# Antibody Fv design against an ABM domain-containing protein

The target was an ABM domain-containing protein from Acidimicrobiales.

Target sequence: MGFIQVLEIKTSNYGEFEALHEQWLAETTGTRTVVSERICRDRDQPDTYVVIVEFPSYEEAMKNNDLPATATIADGMAAIADQPPTFRNLDLIRTD

Starting Fv, numbered sequentially along each chain: VH: EVQLLESGGGVVQPGGSLRLSCAASGFKFSFEEINWVRQAPGRGLEWVSAISNDGDNTYYADSVKGRFTISRDNSKNTLYLQMNSLRAEDTAVYYCAKAKPSMIPVANAKEFKYWGQGTLVTVSS VL: DIVMTQSPLSLPVTPGEPASISCRSSQSLRLNEDVTLLDWYLQKPGQSPQLLIYLASYRISGVPDRFSGSGSGTDFTLKISRVEAEDVGVYYCMQSLQNTATFGQGTRLEIK

Predicted starting complex, target first:
């Protein structure tokens, strides 16, 4: 069953967020379990970005979460965030 | 590098008080819950207390409720444990501990990847 | 008050042989149908505890794959497929279901 994570980060420093993300992509080539990823800017909230990530399953997401590079980006995001990022962990129950 | 460094241990008489500190570095302290865990000499681990990232929520083991107060100063990256009405059974090495980093956080998970080296509290006459 | 009971409390093992440690809770540790709040820790002599397994079955990065956790609800097992000398120490299970935590009594693993 598919698994979707929705992450929200508030930061005035999107450039550093993008650099962290690019490094994570480079370091996890061939090992990450992400099916797709969409990075969005909230139209109604300033400095607010939403990342929507799909994995094949919760178990595959946990494998991705345990990669060393994922700990690095988690720490990097905390360093630039204005408040703790928020996460929604969702089981995909229907696609039309 | 994540580091947690406890201090403030020492020898105190029953009924006395002591304040422990845990200095934190290498992570965003103000975003994280931090915990105290203790271990009496030759004994097992006992969780003592936790405080939320902003300090608004505190939790205690039944063995210390009403006697111990956990607090934090996010501007100094420091966790505290005020221990009052100390008893012989409070004799232990006290550790501060925090969870592993996660991009998939789970409510109530402790997952203590990082520990300090501990500070010894001895309660004796 | 969730009570955590480990067995055995002492576990002598011949190197290269498997080991199994049991942990039982007085109530279910499921937060929901997919999440179980049970950690396993190892404390080697003279060291601070180290996390081995979280959420009952997920191995921390860097922990050898000879360690595995299993179980559901109230009954949990940590297995070591082939014990090595560096595995000596005290193993603890810990529950965290209600924003507090409780450790088991510990299982001392020794080489015989």
């Amino acid at each position: 069953m598919g698994f979707i994570q929705v992450l929200e980060i508030k930061t005035s420093n999107y450039g550093e967020f993008e650099a962290l993300h690019e490094q994570w992509l480079a370091e996890t080539t061939g090992t990450r379990t992400v099916v797709s990823e969409r990075i969005c800017r909230d139209r109604d909230q300033p400095d607010t970005y939403v990342v929507i990530v799909e994995f094949p399953s919760y178990e595959e997401a946990m494998k991705n979460n345990d990669l060393p590079a994922t700990a690095t980006i988690a720490d990097g995001m905390a360093a630039i965030a204005d408040q703790p990022p928020t996460f929604r962990n969702l089981d995909l129950i229907r696609t039309d | 590098e994540v580091q947690l460094l406890e201090s403030g241990g020492g020898v105190v008489q029953p009924g006395g008080s002591l304040r422990l500190s845990c200095a934190a570095s290498g992570f965003k302290f103000s975003f994280e819950e931090i915990n105290w865990v203790r271990q009496a000499p030759g004994r097992g681990l006992e969780w003592v207390s936790a405080i939320s990232n902003d300090g608004d929520n505190t939790y205690y083991a039944d063995s210390v409720k009403g006697r111990f107060t956990i607090s934090r100063d996010n501007s100094k990256n420091t966790l505290y444990l005020q221990m009052n009405s100390l008893r012989a059974e409070d004799t232990a090495v006290y550790y501060c501990a925090k969870a592993k980093p996660s991009m998939i956080p789970v409510a109530n998970a402790k997952e203590f990847k990082y520990w300090g080296q501990g500070t010894l509290v001895t309660v004796s006459s | 008050d969730i009570v955590m009971t480990q067995s055995p409390l002492s576990l002598p093992v011949t190197p290269g042989e498997p080991a199994s440690i049991s942990c039982r809770s007085s109530q279910s540790l499921r937060l929901n149908e997919d999440v179980t709040l049970l950690d396993w820790y190892l404390q080697k002599p003279g060291q601070s505890p180290q996390l081995l397994i979280y959420l009952a079955s997920y191995r921390i990065s860097g922990v050898p794959d000879r360690f595995s956790g299993s179980g559901s609800g109230t009954d949990f097992t940590l297995k070591i497929s082939r014990v090595e000398a560096e595995d000596v120490g005290v193993y603890y299970c810990m529950q965290s279901l209600q924003n507090t935590a409780t450790f088991g009594q510990g299982t001392r693993l020794e080489i015989k």

All structures and outcomes here came from a structure prediction model rather than experiment, and real binding may differ.

## 1. VL Y54H and R59E

With VL Y54H in the framework and R59E in CDR-L2, the design ranked better than the start. The histidine kept the tyrosine's hydrogen bond to target D66 but gave up its packing against M62 and D66. VL position 59 only grazed D66 with either charge. Elsewhere, VH P101 reached target D75 and VL S61 reached target P68, while VH M103 left target F87. These shifts offered no clear explanation for the gain. Both edits were kept, making this design the current lead.

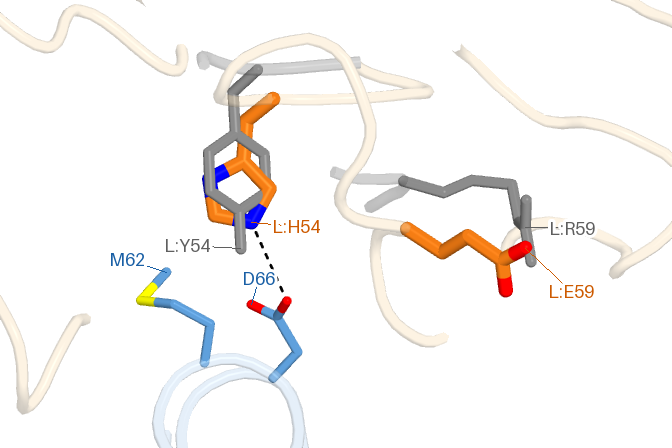
VL Y54H and R59E near target M62 and D66, with old side chains in gray, new ones in orange and target residues in blue. Throughout, dashed lines are the polar contacts of just the one model drawn; a bond that most other predictions lack is treated as absent in the text.

## 2. VH F31L, S102K and P105V

VH F31L, S102K and P105V together ranked far worse than the current lead. The model could not place this Fv reliably, so only the old contacts could be read. In CDR-H1, F31 had covered target A78 and the adjoining loop at A81, Q83, P84 and P85. In CDR-H3, S102 had hydrogen-bonded to target N65, and P105 had rested on the strand residue F87. Disturbing all these sites at once was probably too much.

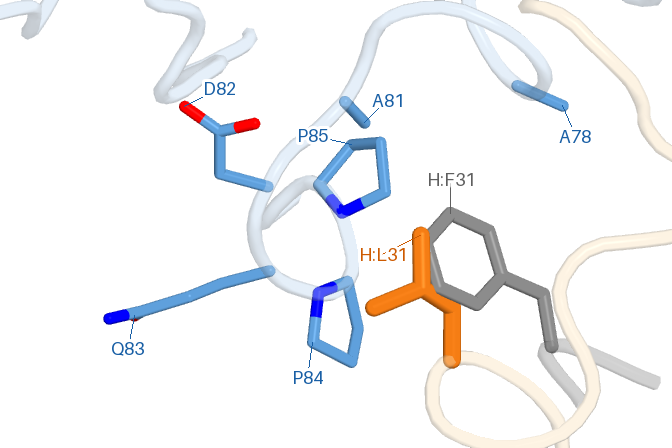
VH F31L beside target A78 and A81 to P85.

## 3. VH N57D, VL L31Y and Q98G

The ranking hardly moved after VH N57D, VL L31Y and VL Q98G. These positions, in CDR-H2, CDR-L1 and CDR-L3 respectively, made no lasting contact with the target before or after, which plausibly explained their tolerance. The edits were not kept.

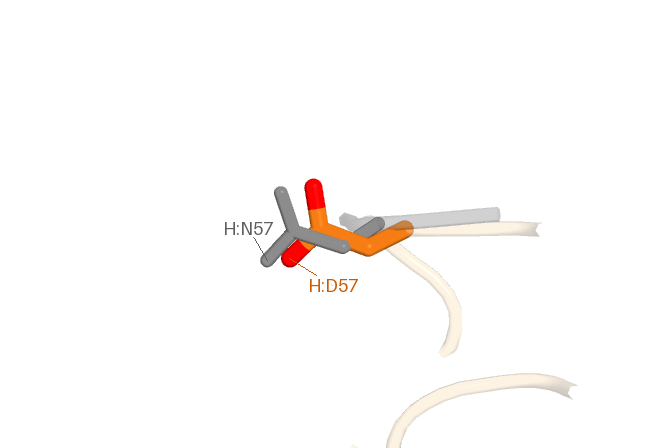
VH N57D, with no target residue near enough to be drawn.

## 4. VH M103I and VL H54F

Pairing VH M103I with VL H54F gave a design that ranked much worse. The CDR-H3 methionine had lain against the helical target residues T70, A74 and M77. The shorter, branched isoleucine kept the backbone hydrogen bonds to target Q5 and N65 but exchanged M77 for F87. VL F54 packed against target M62 and could not hydrogen-bond to D66. A salt bridge from VH K100 to D66 also disappeared, as did the contacts gained in step 1. Either edit could have been responsible.

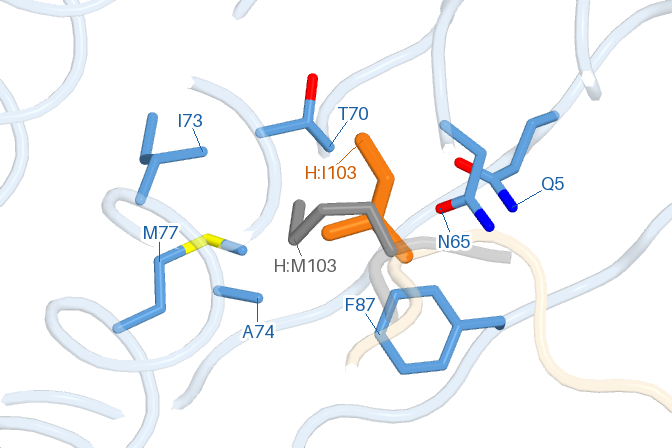
VH M103I among target Q5, N65, T70, I73, A74, M77 and F87.

## 5. VH F31N and M103V, VL Y58F

VH F31N and M103V, combined with VL Y58F, ranked far worse. N31 formed a hydrogen bond to the backbone of target A78 but retained packing only with P84, and V103 fell short of target M77. In CDR-L2, F58 met target E59 and M62 just as the tyrosine had. Lost nonpolar contact in VH therefore seemed the likelier cause.

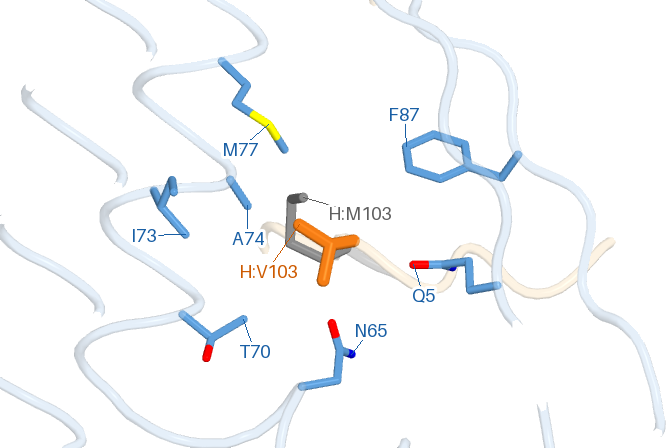
VH M103V with target Q5, N65, T70, I73, A74, M77 and F87.

## 6. VH K28R and P101K, VL S61N

The design carrying VH K28R, VH P101K and VL S61N ranked better. In CDR-H1, R28 still lay against target A78 and added hydrogen bonds to the backbone of A78 and A81, a role suited to arginine's guanidinium group where a helix gives way to a loop. In CDR-H3, K101 preserved the packing on target A71 and D75 and formed a salt bridge with D75. In CDR-L2, N61 kept target P68 and added packing and a backbone hydrogen bond with D66.

Target D66 meanwhile lost its bonds to VH K100 and VL H54 and came close to the like charge of VL E59. The new polar contacts apparently outweighed this, although no single edit could be credited. All three were carried forward in the current lead.

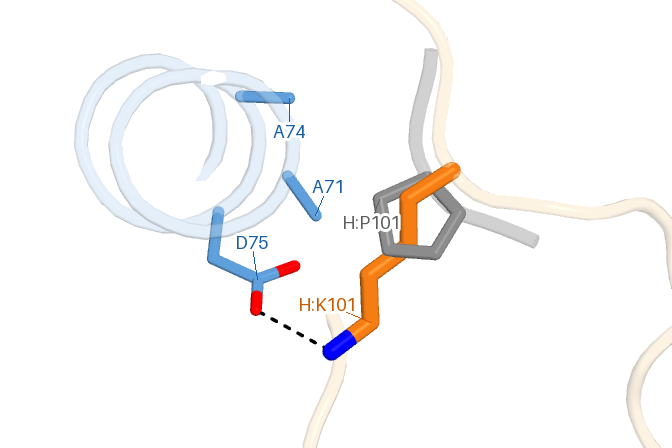
VH P101K beside target A71, A74 and D75.

## 7. VH S102Y and P105L

VH S102Y with P105L ranked far worse than the current lead. The tyrosine leaned on target N65 and A71 but lacked the serine's hydrogen bond to N65. The leucine kept a backbone hydrogen bond to target N89 while losing F87. The small serine and rigid proline may have helped CDR-H3 fit between the target's helices and strands.

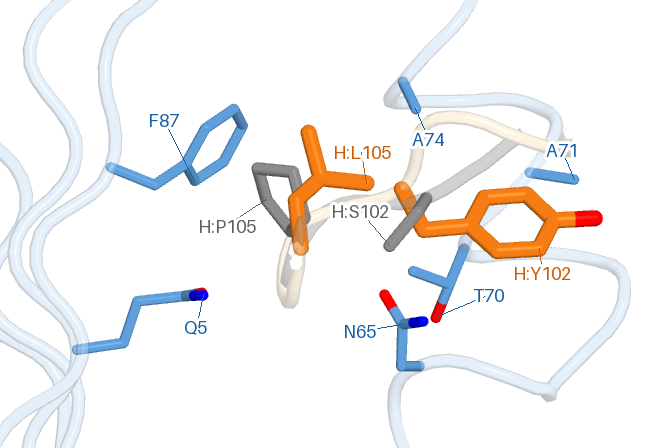
VH S102Y and P105L with target Q5, N65, T70, A71, A74 and F87.

## 8. VH R28M and VL I60L

A worse ranking followed VH R28M and VL I60L. Methionine packed against target A78 and A79 but could not reproduce the arginine's hydrogen bonds to the target backbone. VL I60, in CDR-L2, had only brushed target D66, so its replacement removed little. The missing hydrogen bonds were the more plausible cause.

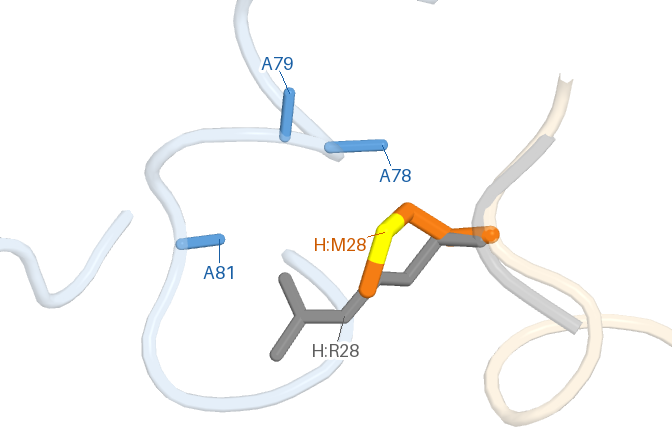
VH R28M next to target A78, A79 and A81.

## 9. VH K101P and VL H54Y

Restoring two starting residues through VH K101P and VL H54Y made the design rank worse. Proline kept target A71 but lost both the packing and the salt bridge with D75. The tyrosine regained target M62 and a hydrogen bond to D66, while VL N61 lost its own bond to D66. The result was consistent with a useful charge pair at D75, without isolating it.

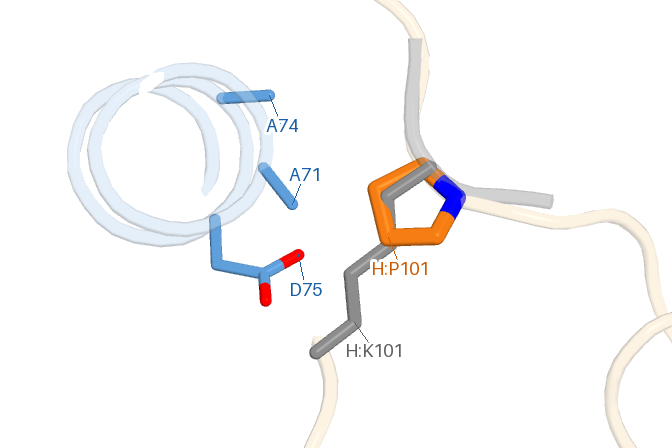
VH K101P near target A71, A74 and D75.

## 10. VH F31W, K101N and M103F

The ranking was far worse with VH F31W, K101N and M103F. W31 touched the same target residues as phenylalanine, and N101 reduced the D75 salt bridge to a hydrogen bond. F103 reached further, adding target L7, I73 and F87, but VH I104 and P105 lost their backbone hydrogen bonds to target N65 and N89. The bulky ring may have gained its packing by displacing the loop.

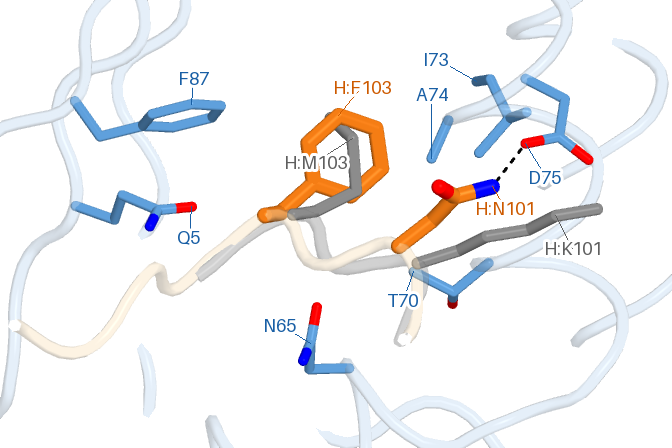
VH M103F and K101N among target Q5, N65, T70, I73, A74, D75 and F87.

## 11. VH F31W and S102R, VL Y58V

VH F31W and S102R, made alongside VL Y58V, ranked much worse. Tryptophan again reached no new target residue. R102 traded the hydrogen bond with target N65 for packing there and a salt bridge to D66, while VH K101 came away from target A71 and D75. VL V58 lost the tyrosine's contacts with target Y58, E59 and M62. The new charge pair evidently did not compensate.

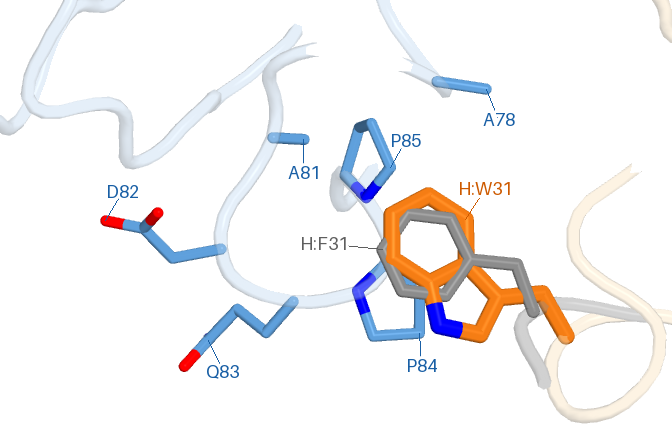
VH F31W beside target A78 and A81 to P85.

## 12. VH R28L and F31L

Two CDR-H1 edits, VH R28L and F31L, left the design ranking far worse. L28 packed against target A78 and A79 without hydrogen bonds, and L31 held only A78 and P84 of the patch that phenylalanine had covered. The unedited VH K101 also lost its salt bridge to target D75, suggesting that CDR-H1 helped to position CDR-H3.

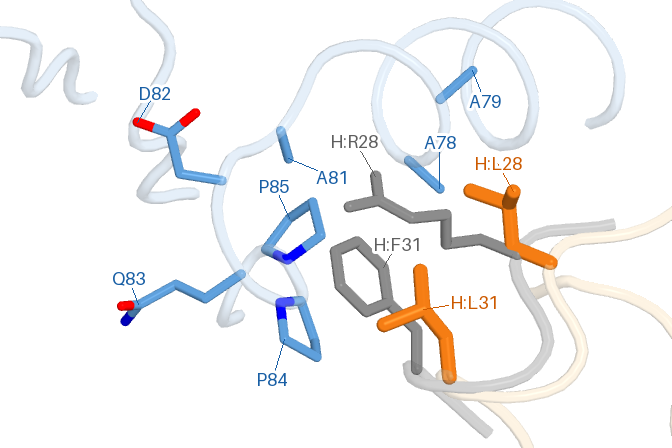
VH F31L and R28L with target A78, A79 and A81 to P85.

## 13. VH M103F and VL N61S

The combination of VH M103F and VL N61S ranked worse. Phenylalanine added target I73 and F87, but, as in step 10, VH I104 lost its backbone hydrogen bond to target N65. The recurrence suggested that the ring strained the fit of CDR-H3. VL S61 kept its contacts with target D66 but no longer reached P68, which may also have contributed.

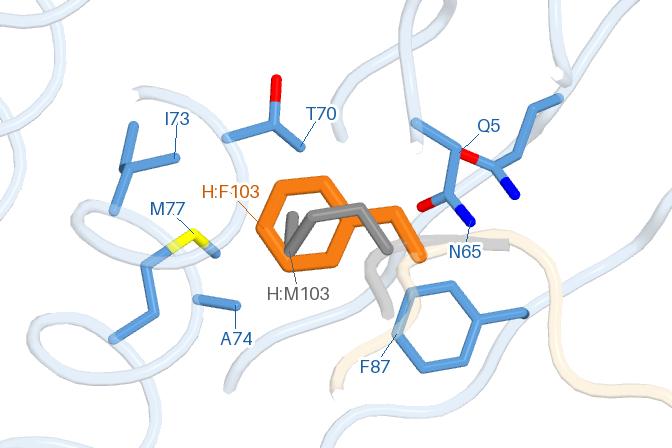
VH M103F among target Q5, N65, T70, I73, A74, M77 and F87.

## 14. VH N53S and VL Y58V

After VH N53S and VL Y58V, the design ranked worse. The CDR-H2 edit removed only a marginal contact with target P84. The VL tyrosine, by contrast, had spread across the helical target residues Y58, E59 and M62, whereas valine scarcely reached M62. Losing that broad aromatic surface probably accounted for the decline.

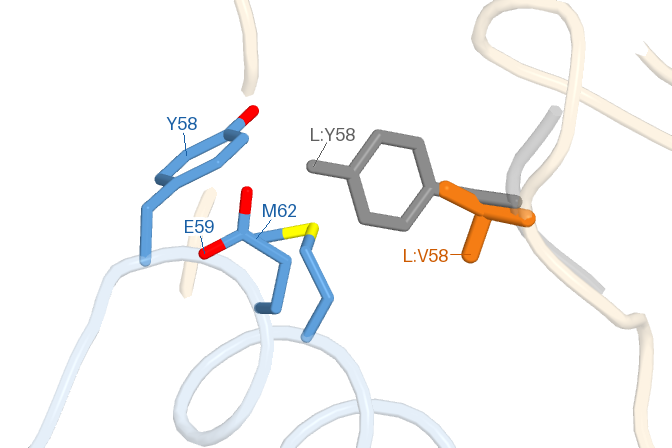
VL Y58V facing target Y58, E59 and M62.

## 15. VH M103D, VL Y58S and N61Y

VH M103D with VL Y58S and N61Y ranked far worse, and no dependable binding geometry emerged. Aspartate put a charge where methionine had met the largely nonpolar target T70, A74 and M77, which was likely costly. The VL edits also removed the ring that had covered target M62 and put a bulkier residue at the contact with D66 and P68.

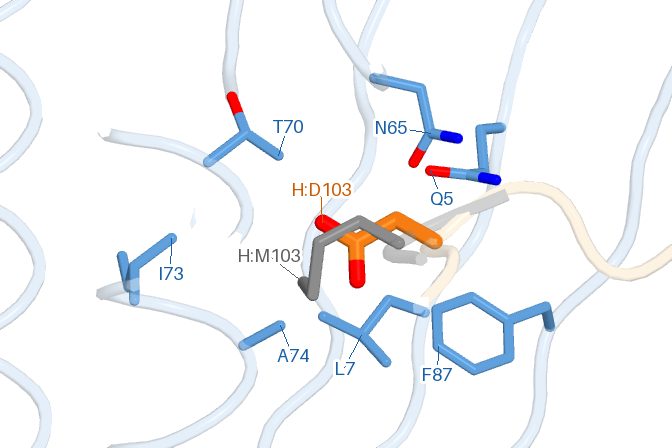
VH M103D with target Q5, L7, N65, T70, I73, A74 and F87.

## 16. VH F31M, VL I60R and N61I

With VH F31M and VL I60R and N61I, the design ranked much worse. M31 kept target A81, Q83 and P84 but lost A78 and P85. VL R60 formed a salt bridge to target D66, while I61 lost the backbone hydrogen bond there and the contact with P68. As in step 11, a salt bridge gained at D66 coincided with the loss of the one between VH K101 and target D75.

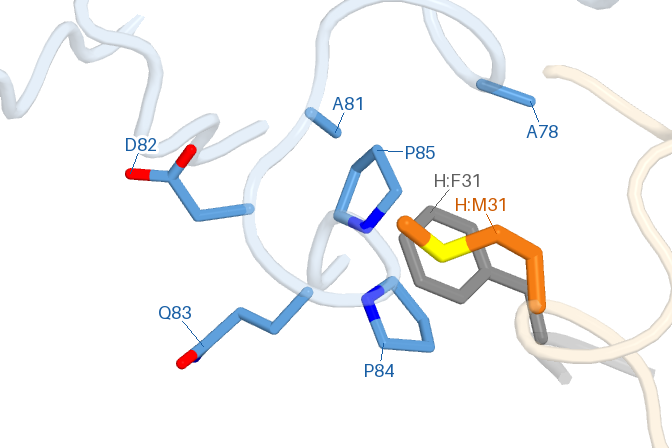
VH F31M beside target A78 and A81 to P85.

## The final design

The lead from step 6 was the best overall. It carried VH K28R and P101K and VL Y54H, R59E and S61N, ranked better than the start and had a confidently predicted interface.

Final sequences: VH: EVQLLESGGGVVQPGGSLRLSCAASGFRFSFEEINWVRQAPGRGLEWVSAISNDGDNTYYADSVKGRFTISRDNSKNTLYLQMNSLRAEDTAVYYCAKAKKSMIPVANAKEFKYWGQGTLVTVSS VL: DIVMTQSPLSLPVTPGEPASISCRSSQSLRLNEDVTLLDWYLQKPGQSPQLLIHLASYEINGVPDRFSGSGSGTDFTLKISRVEAEDVGVYYCMQSLQNTATFGQGTRLEIK

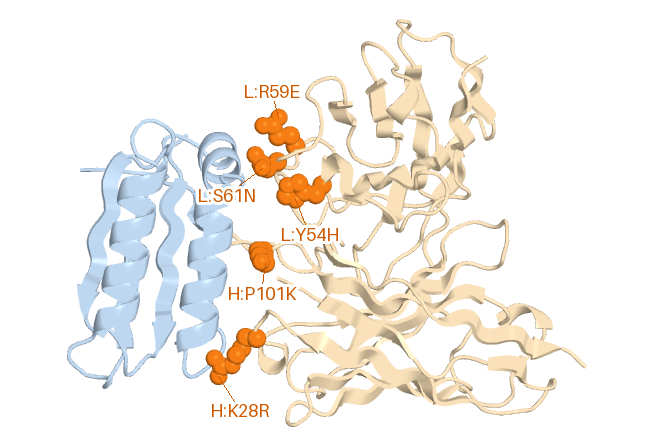
The final complex, with the target in pale blue, the Fv in pale orange and side chains that differ from the start as orange spheres.

## What the target favored

Because edits always came in groups, the preferences at individual positions were inferences. The predictions favored a CDR-H3 with lysine at VH 101 opposite target D75, a small hydrogen-bonding serine at 102 for N65, and a flexible, nonpolar methionine at 103 against T70, A74 and M77. VH I104 packed against target A61, M62 and N65, and VH P105 against F87. The backbone of this loop also hydrogen-bonded to target Q5, N65 and N89.

Around that core, the predictions favored arginine at VH 28 for the backbone of target A78 and A81, and phenylalanine at VH 31 over A78 and the loop that follows. In VL, they favored a tyrosine ring at 58 against target Y58, E59 and M62, and asparagine at 61 beside D66 and P68. The separate value of VL H54 and E59 remained unresolved.

The changes to avoid, as modelled, were replacement of VH F31, nonpolar residues at VH 28, large ones at VH 102, branched, aromatic or charged ones at VH 103, loss of VH P105 and small residues at VL 58. Neither extra packing nor a new salt bridge to target D66 rescued a design that had given up established contacts.